The target was a DUF551 domain-containing protein with the sequence: MRYWSYNEQTKSLDDSIVVTVSEDEILDMYWSWWYSKMCEKFGPEVVYRDYTKQDCIDDWVVVHWAWEVKDDETN

The starting binder was a nanobody (VHH) with the sequence: QVQLQESGGGLVQPGGSLRLSCAASGSVSSILAMGWYRQPPGKQREWVATIPRSGLIKYADSVKGRFAISRDNAKNTVYLQMNDLKPEDTAVYYCNARTRTGESWGQGTQVTVSS

Co-folded model of the target and the binder:
Amino acid sequence: MRYWSYNEQTKSLDDSIVVTVSEDEILDMYWSWWYSKMCEKFGPEVVYRDYTKQDCIDDWVVVHWAWEVKDDETN
Amino acid sequence: QVQLQESGGGLVQPGGSLRLSCAASGSVSSILAMGWYRQPPGKQREWVATIPRSGLIKYADSVKGRFAISRDNAKNTVYLQMNDLKPEDTAVYYCNARTRTGESWGQGTQVTVSS
Repeated sequence: MRYWSYNEQTKSLDDSIVVTVSEDEILDMYWSWWYSKMCEKFGPEVVYRDYTKQDCIDDWVVVHWAWEVKDDETN
Repeated sequence: QVQLQESGGGLVQPGGSLRLSCAASGSVSSILAMGWYRQPPGKQREWVATIPRSGLIKYADSVKGRFAISRDNAKNTVYLQMNDLKPEDTAVYYCNARTRTGESWGQGTQVTVSS
């Protein structure tokens, strides 16, 4: 399972103050809103056919300027 | 591994329009979103618009209703249609591509709105 870090205060790739979330946590907080917005824009048939939970996570990552937490945390 | 090339900047009168283009090459399949930022003279770079892979577009409040971002997937190119331009839109406009591991920037294209 992938984890993502982001700076909620700066909305940037700035790592000075970091919050870390799992992809399950991203879906818990973002999926319902995102799916609704996608259906509003593209129609529910298109969204059901062509979009996945990974697309939701990818959008969240972009909006929050998040970066992936690597397995090697000794960096 | 993503290279970006902007074009379409120039000089325009207030109320005018310009269309910026940004062509992506290299590892284009890794791109999660493309977007536009701008740096006004003497100011910090600021976000303008983003088109994520999903197509759920977002705009900065200052450009809503005047600017439109779009994408041509066949050309791996993103456009920024800028209408009703104002002097405060004067800036160097940068294309940005976001991947899971970071981001890539274009070289910038100058937009000047002046009478």

The site centered on a target helix that presented acidic D58 and D59 beside nonpolar V62. The binder's CDR1 loop lay against this helix, and CDR2 extended from it to target K37, M38, K41 and Y51. Binder R53 in CDR2 and R100 in CDR3 formed salt bridges with target D58.

All structures and changes in binding were computed, and none was measured. Numbering is sequential along each chain, not by an antibody scheme, and residues are the binder's unless assigned to the target. Each design was made from, and compared with, the incumbent, the best design up to that point.

Design 1 combined L32V, G55A and R100S. L32 had rested on target D58 and V62, and the G55 backbone had hydrogen-bonded to target K41. R100, besides its salt bridge, had touched target W4 and approached the like-charged target R2. The predicted effect was weaker binding. No reliable pose emerged, but losing the salt bridge may have outweighed any relief from charge repulsion.

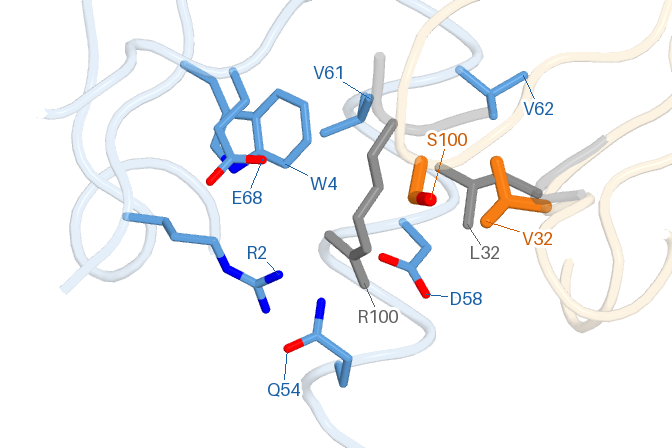
R100S and L32V are overlaid on the earlier pose near target R2, W4, D58 and V62, with old side chains gray, new ones orange and target residues blue. Each close-up shows one of several predicted models, with close polar atoms joined by dashes; some don't hold up in repeat predictions, and the text doesn't count them.

Design 2 carried only L32G, removing the CDR1 side chain that lay on target D58 and V62. Modelling placed it below the incumbent. The variant could not be positioned with confidence, but the result suggested that leucine's nonpolar cover over the helix mattered, or that glycine loosened the loop.

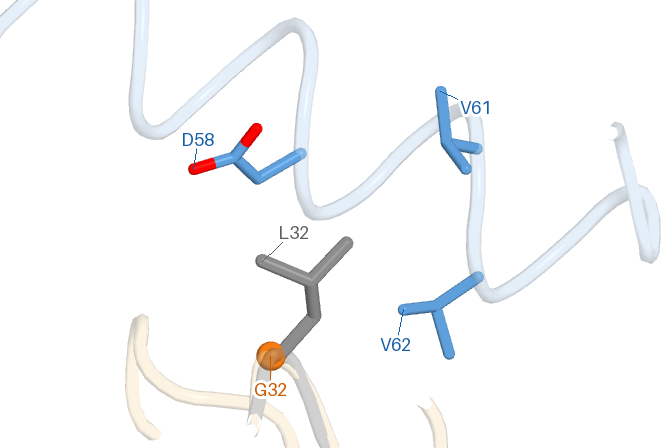
L32G is overlaid on the earlier pose beside target D58, V61 and V62.

Design 3 paired G55F with T101Y. G55 had bonded through its backbone to target K41, while T101 had only grazed target K70. This variant was predicted to be a weaker binder than the incumbent. Its pose was uncertain. The CDR2 turn may need glycine's backbone freedom, although neither edit was isolated.

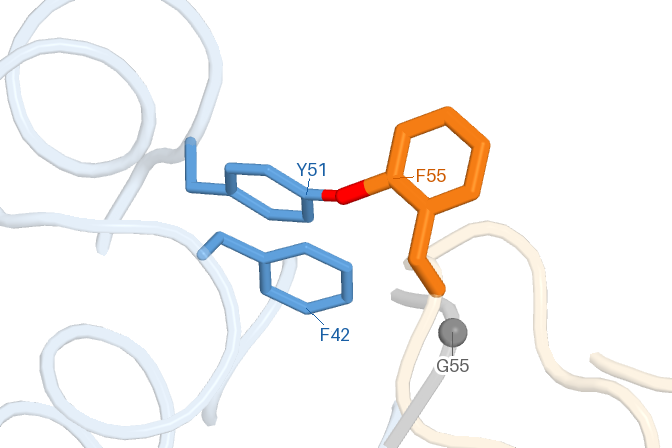
G55F is shown with target F42 and Y51.

Design 4 introduced L56F, R100T and T101S. L56 had lain against target K37 and M38, R100 had engaged target W4 and D58, and T101 had brushed target K70. The edits weakened predicted binding. No dependable contacts could be read, but a lost salt bridge and a poorly fitting aromatic ring were both plausible causes.

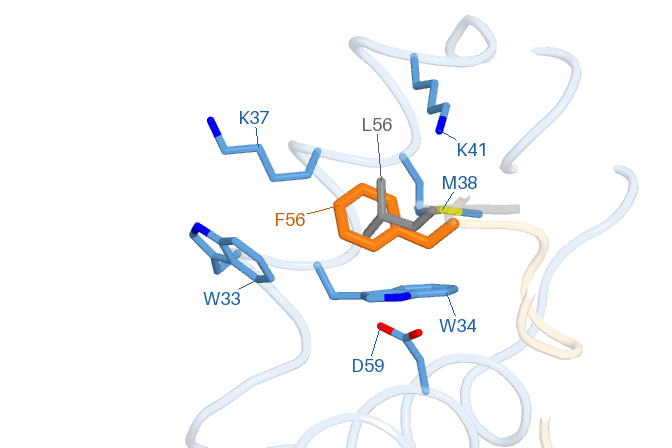
L56F is shown among target W34, K37, M38 and K41.

Design 5 combined L32E and P52A. L32 had covered target D58 and V62, and P52 in CDR2 had touched target D59. The edits yielded a binder expected to grip the target less firmly than the incumbent. Its placement was unresolved. Glutamate probably suited the acidic helix poorly, and alanine offered less surface than proline.

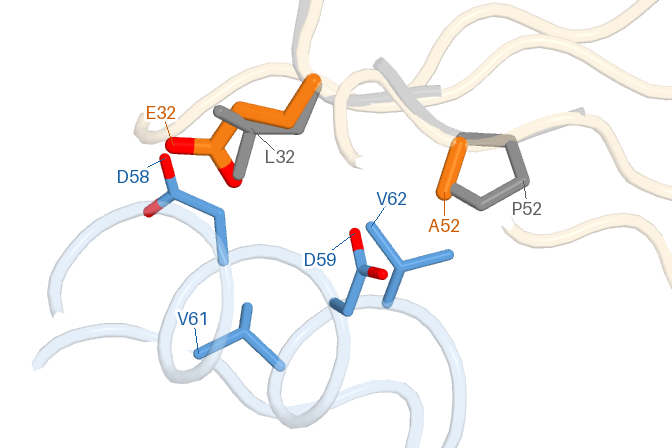
L32E and P52A are overlaid on the earlier pose near target D58, D59 and V62.

Design 6 carried R98S, replacing a CDR3 arginine that had hydrogen-bonded to the backbone of target A66. The computed effect was weaker binding. There was no trustworthy pose, but serine was presumably too short to reach that backbone.

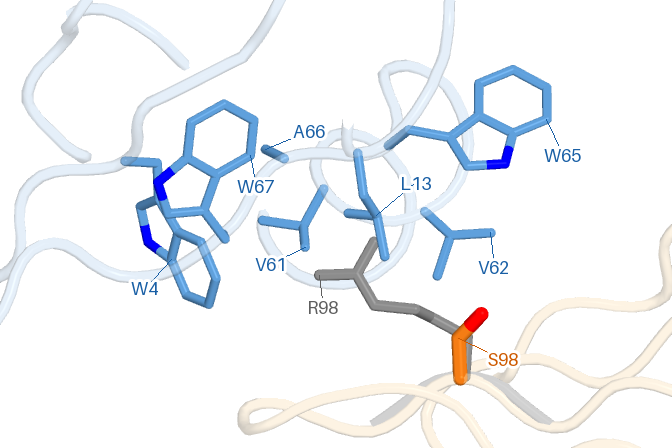
R98S is overlaid on the earlier pose near target V62, W65 and A66.

Design 7 introduced T50F, L56A and T101I. T50 and T101 had made marginal contact with target V62 and K70, respectively, and L56 had leaned on target K37 and M38. The prediction placed it below the incumbent, so the starting nanobody was still retained. With no settled pose, crowding by F50 could not be distinguished from lost packing at position 56.

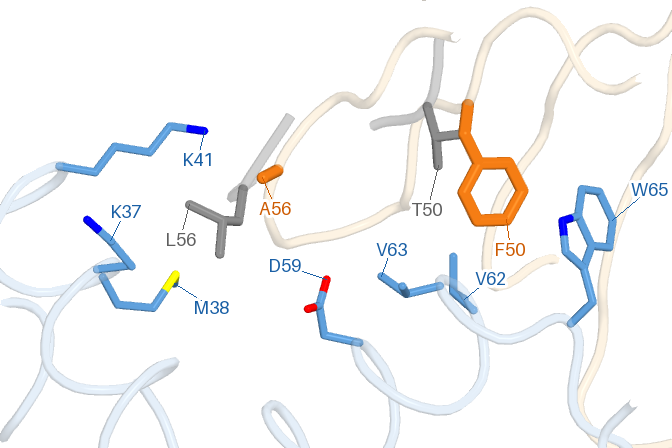
L56A and T50F are shown with target K37, M38, V62 and W65.

Design 8 paired P52L with T99L. P52 had rested on target D59, whereas T99 had no consistent target contact. This variant was predicted to be a far stronger binder and became the incumbent. L52 kept the contact with target D59 and reached target V62, which R98 now also touched, while L56 lost its packing against target K37. L99 made no persistent contact. Leucine's longer nonpolar reach across the helix at position 52 was the likelier explanation, although T99L could have helped indirectly.

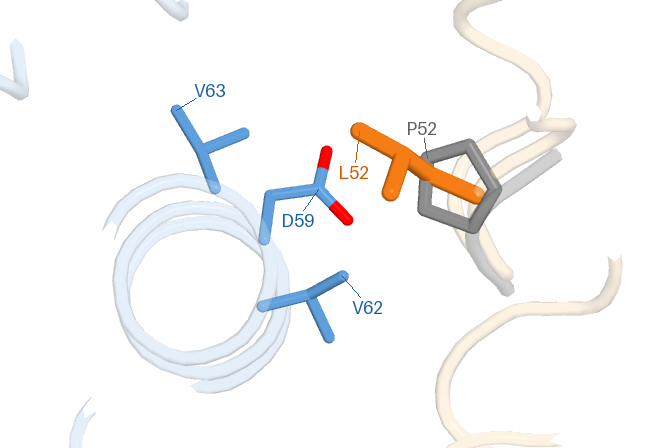
P52L is shown with target D59, V62 and V63.

Design 9 combined S30G, A33G and G102S. A33 had sat against target V62, and neither S30 nor G102 had touched the target consistently. The edits strengthened predicted binding and were carried forward. G33 only skimmed target V62, and G30 and S102 formed no stable contacts, but binder L52 and K58 now met target V63. Removing the alanine methyl group may have let CDR2 settle closer, though no edit was tested alone.

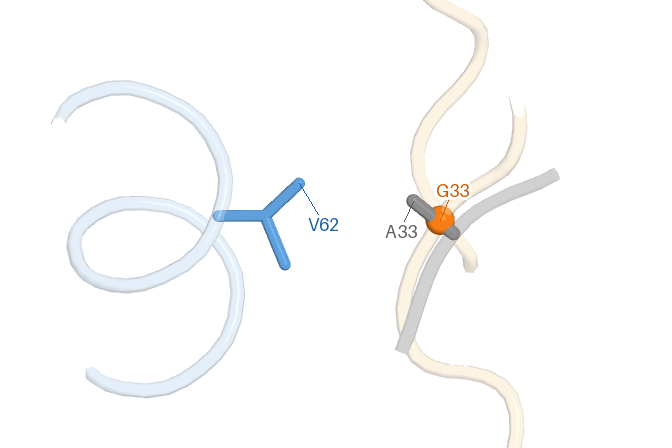
A33G is shown beside target V62.

Design 10 carried K58N, replacing the CDR2 lysine that had lain against target V63. The edit yielded a binder predicted to grip the target more firmly, and this became the incumbent. N58 scarcely reached target V63, so the contacts did not explain the gain. Removing a long, charged side chain from a nonpolar patch may have helped.

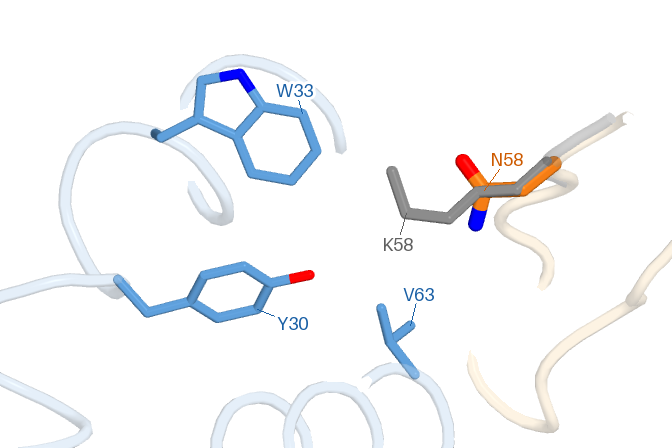
K58N is shown with target Y30, W33 and V63.

Design 11 introduced G33D, L52M and I57V. L52 had spanned target D59, V62 and V63, while G33 and I57 had lightly touched target V62 and K41, respectively. The expected effect was much weaker binding. No credible pose was obtained. Aspartate may have forced a charge against target V62, and methionine may have fitted less snugly than branched leucine.

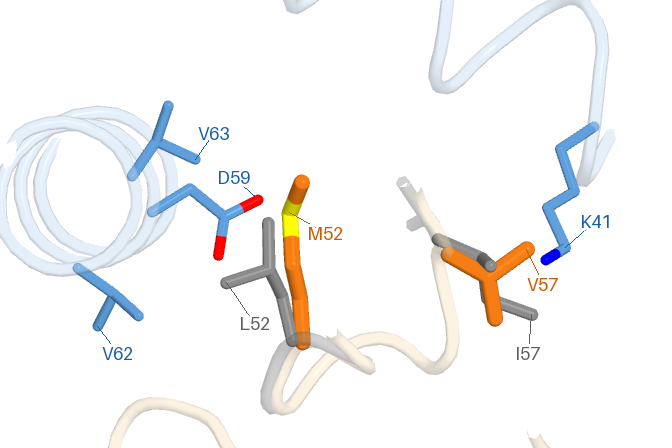
L52M and I57V are overlaid on the earlier pose near target K41, D59, V62 and V63.

Design 12 restored three starting residues through L52P, N58K and L99T. L52 had covered target D59, V62 and V63, N58 had grazed target V63, and L99 had lacked a regular partner. Modelling placed it far below the incumbent. P52 touched only target D59, and K58 lay on target W33 and V63. Hydrogen bonds from binder Y37, S54 and G55 to target W65, Y51 and K41, respectively, disappeared. L56 gained contact with target W34, and E103 bonded to target W65. These gains apparently could not offset the lost bonds and the reduced cover over the target valines.

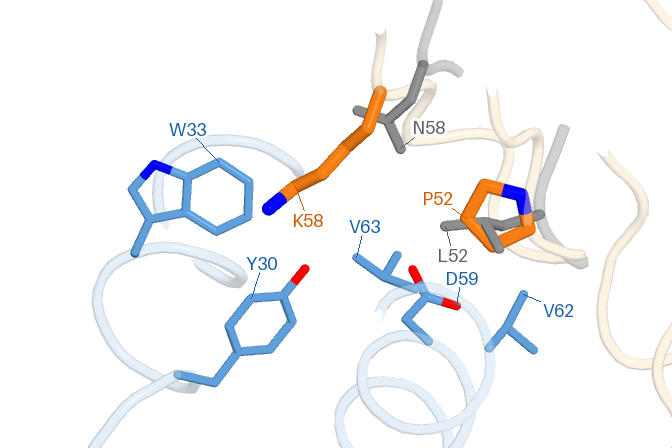
L52P and N58K are shown with target W33, D59, V62 and V63.

Design 13 carried M34V, at a CDR1 position without sustained target contact. The variant was about the same as the incumbent in predicted binding and was not kept. V34 likewise made no lasting contact, which probably explained the tolerance.

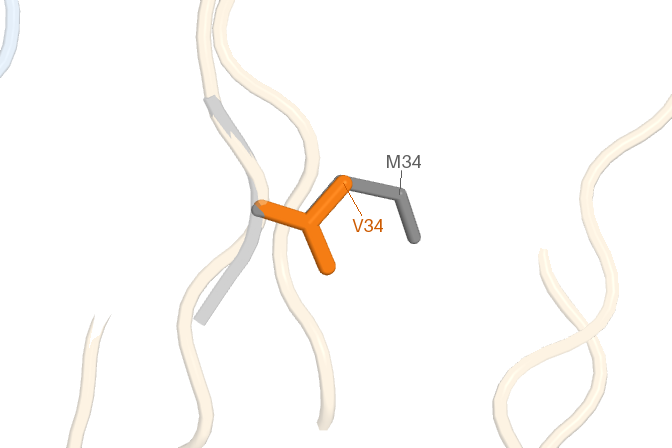
M34V is shown with no target residue close enough to be drawn.

Design 14 paired L52S with R100K. L52 had lain across target D59, V62 and V63, and R100 had engaged target W4 and D58 near target R2. The edits greatly weakened predicted binding. The pose was undetermined. Small, polar serine probably gave up the packing on the valines, and lysine, though still positive, may not have reproduced arginine's geometry.

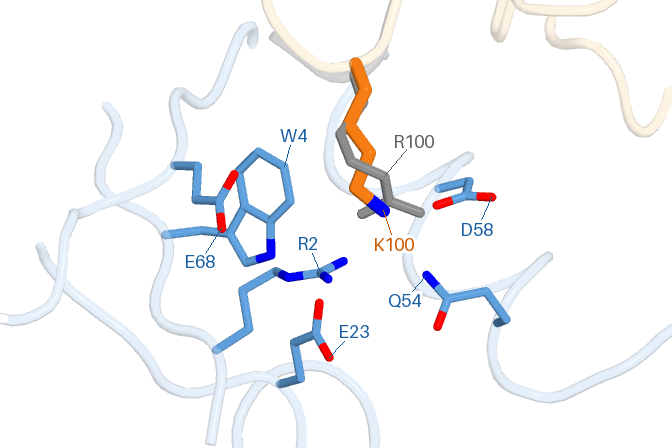
R100K is shown with target R2, W4 and D58.

Design 15 combined L52G and S54N. L52 had rested on the central target helix. S54 had touched target M38 and hydrogen-bonded to target D59 and, through its own backbone, to target Y51. The edits yielded a binder expected to hold the target far less firmly. No reliable arrangement was found, but glycine offered no side chain to pack, and asparagine may have been too large for the serine's niche.

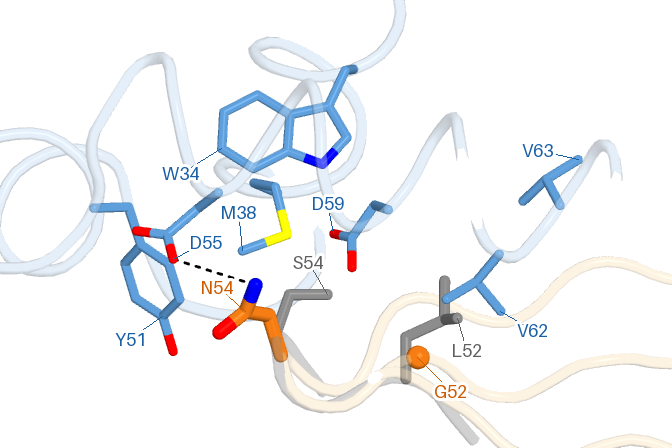
S54N and L52G are shown with target M38, Y51, D59, V62 and V63.

Design 16 paired S54A with L56F. S54 had contacted target M38, Y51 and D59, and L56 had lain on target K37 and M38. The predicted effect was much weaker binding. The pose was again uncertain. Alanine lacked the hydroxyl needed to bond to target D59, a plausible cause, but L56F had also featured in design 4 and may have contributed.

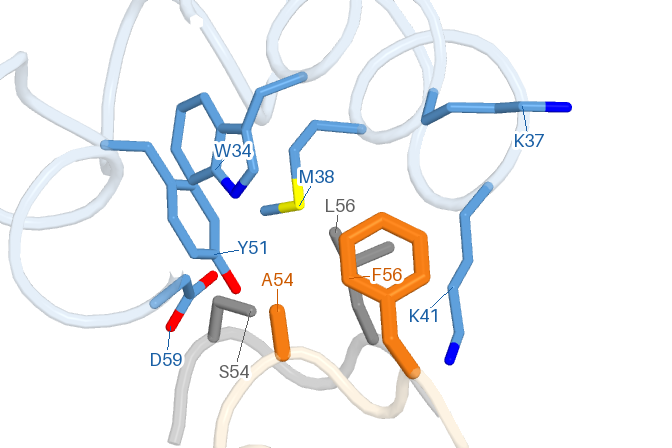
S54A and L56F are shown with target K37, M38, Y51 and D59.

Design 17 combined T101S and E103Y in CDR3. T101 had brushed target E68, and E103 had rested against target W65. Modelling placed it above the incumbent, and both edits were kept. S101 and Y103 retained the same partners. An aromatic ring probably suited the tryptophan better than a charged glutamate did, although the edits were not separated.

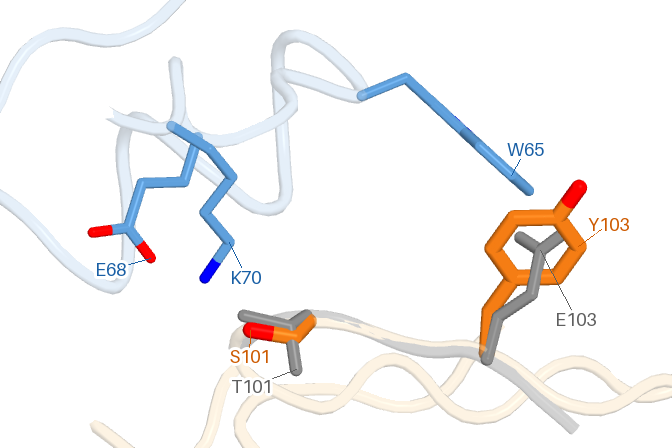
E103Y and T101S are shown with target W65, E68 and K70.

Design 17 was the best overall and was predicted to bind far more strongly than the starting nanobody, with a confidently modelled interface. It carried S30G, A33G, P52L, K58N, T99L, T101S, G102S and E103Y, giving the sequence: QVQLQESGGGLVQPGGSLRLSCAASGSVSGILGMGWYRQPPGKQREWVATILRSGLINYADSVKGRFAISRDNAKNTVYLQMNDLKPEDTAVYYCNARLRSSYSWGQGTQVTVSS

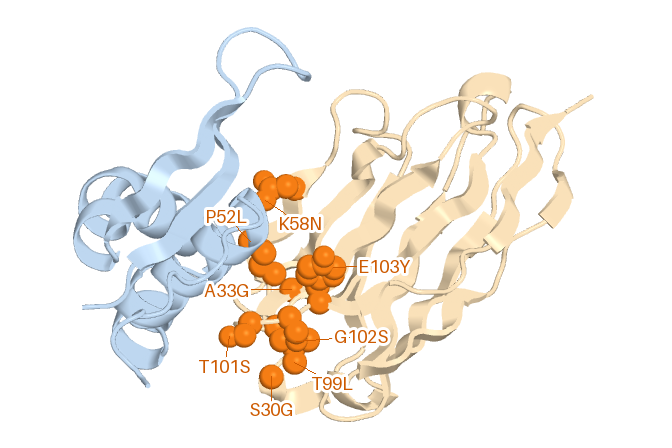
The whole final complex is shown with the target pale blue, the binder pale orange and the side chains that differ from the start as orange spheres.

The predictions favored nonpolar cover over target V62 and V63, supplied by leucines at binder positions 32 and 52, together with polar partners for the neighboring acids: R53 and R100 for target D58, and the S54 hydroxyl for target D59. They favored the long arginine at 98, which reached the backbone of target A66, and asparagine over lysine at binder position 58. The best design also kept G55 and L56 against target K37, M38 and K41, had glycine at 33, and surrounded target W65 with binder Y37, N96, Y103 and W105, a largely aromatic group.

The predictions disfavored removing the side chain at 32 or shortening R98 to serine, each tested alone. Evidence from combined edits, and therefore less certain, argued against acidic residues at 32 or 33, against any tested alternative to leucine at 52, and against replacing S54, G55, L56 or R100.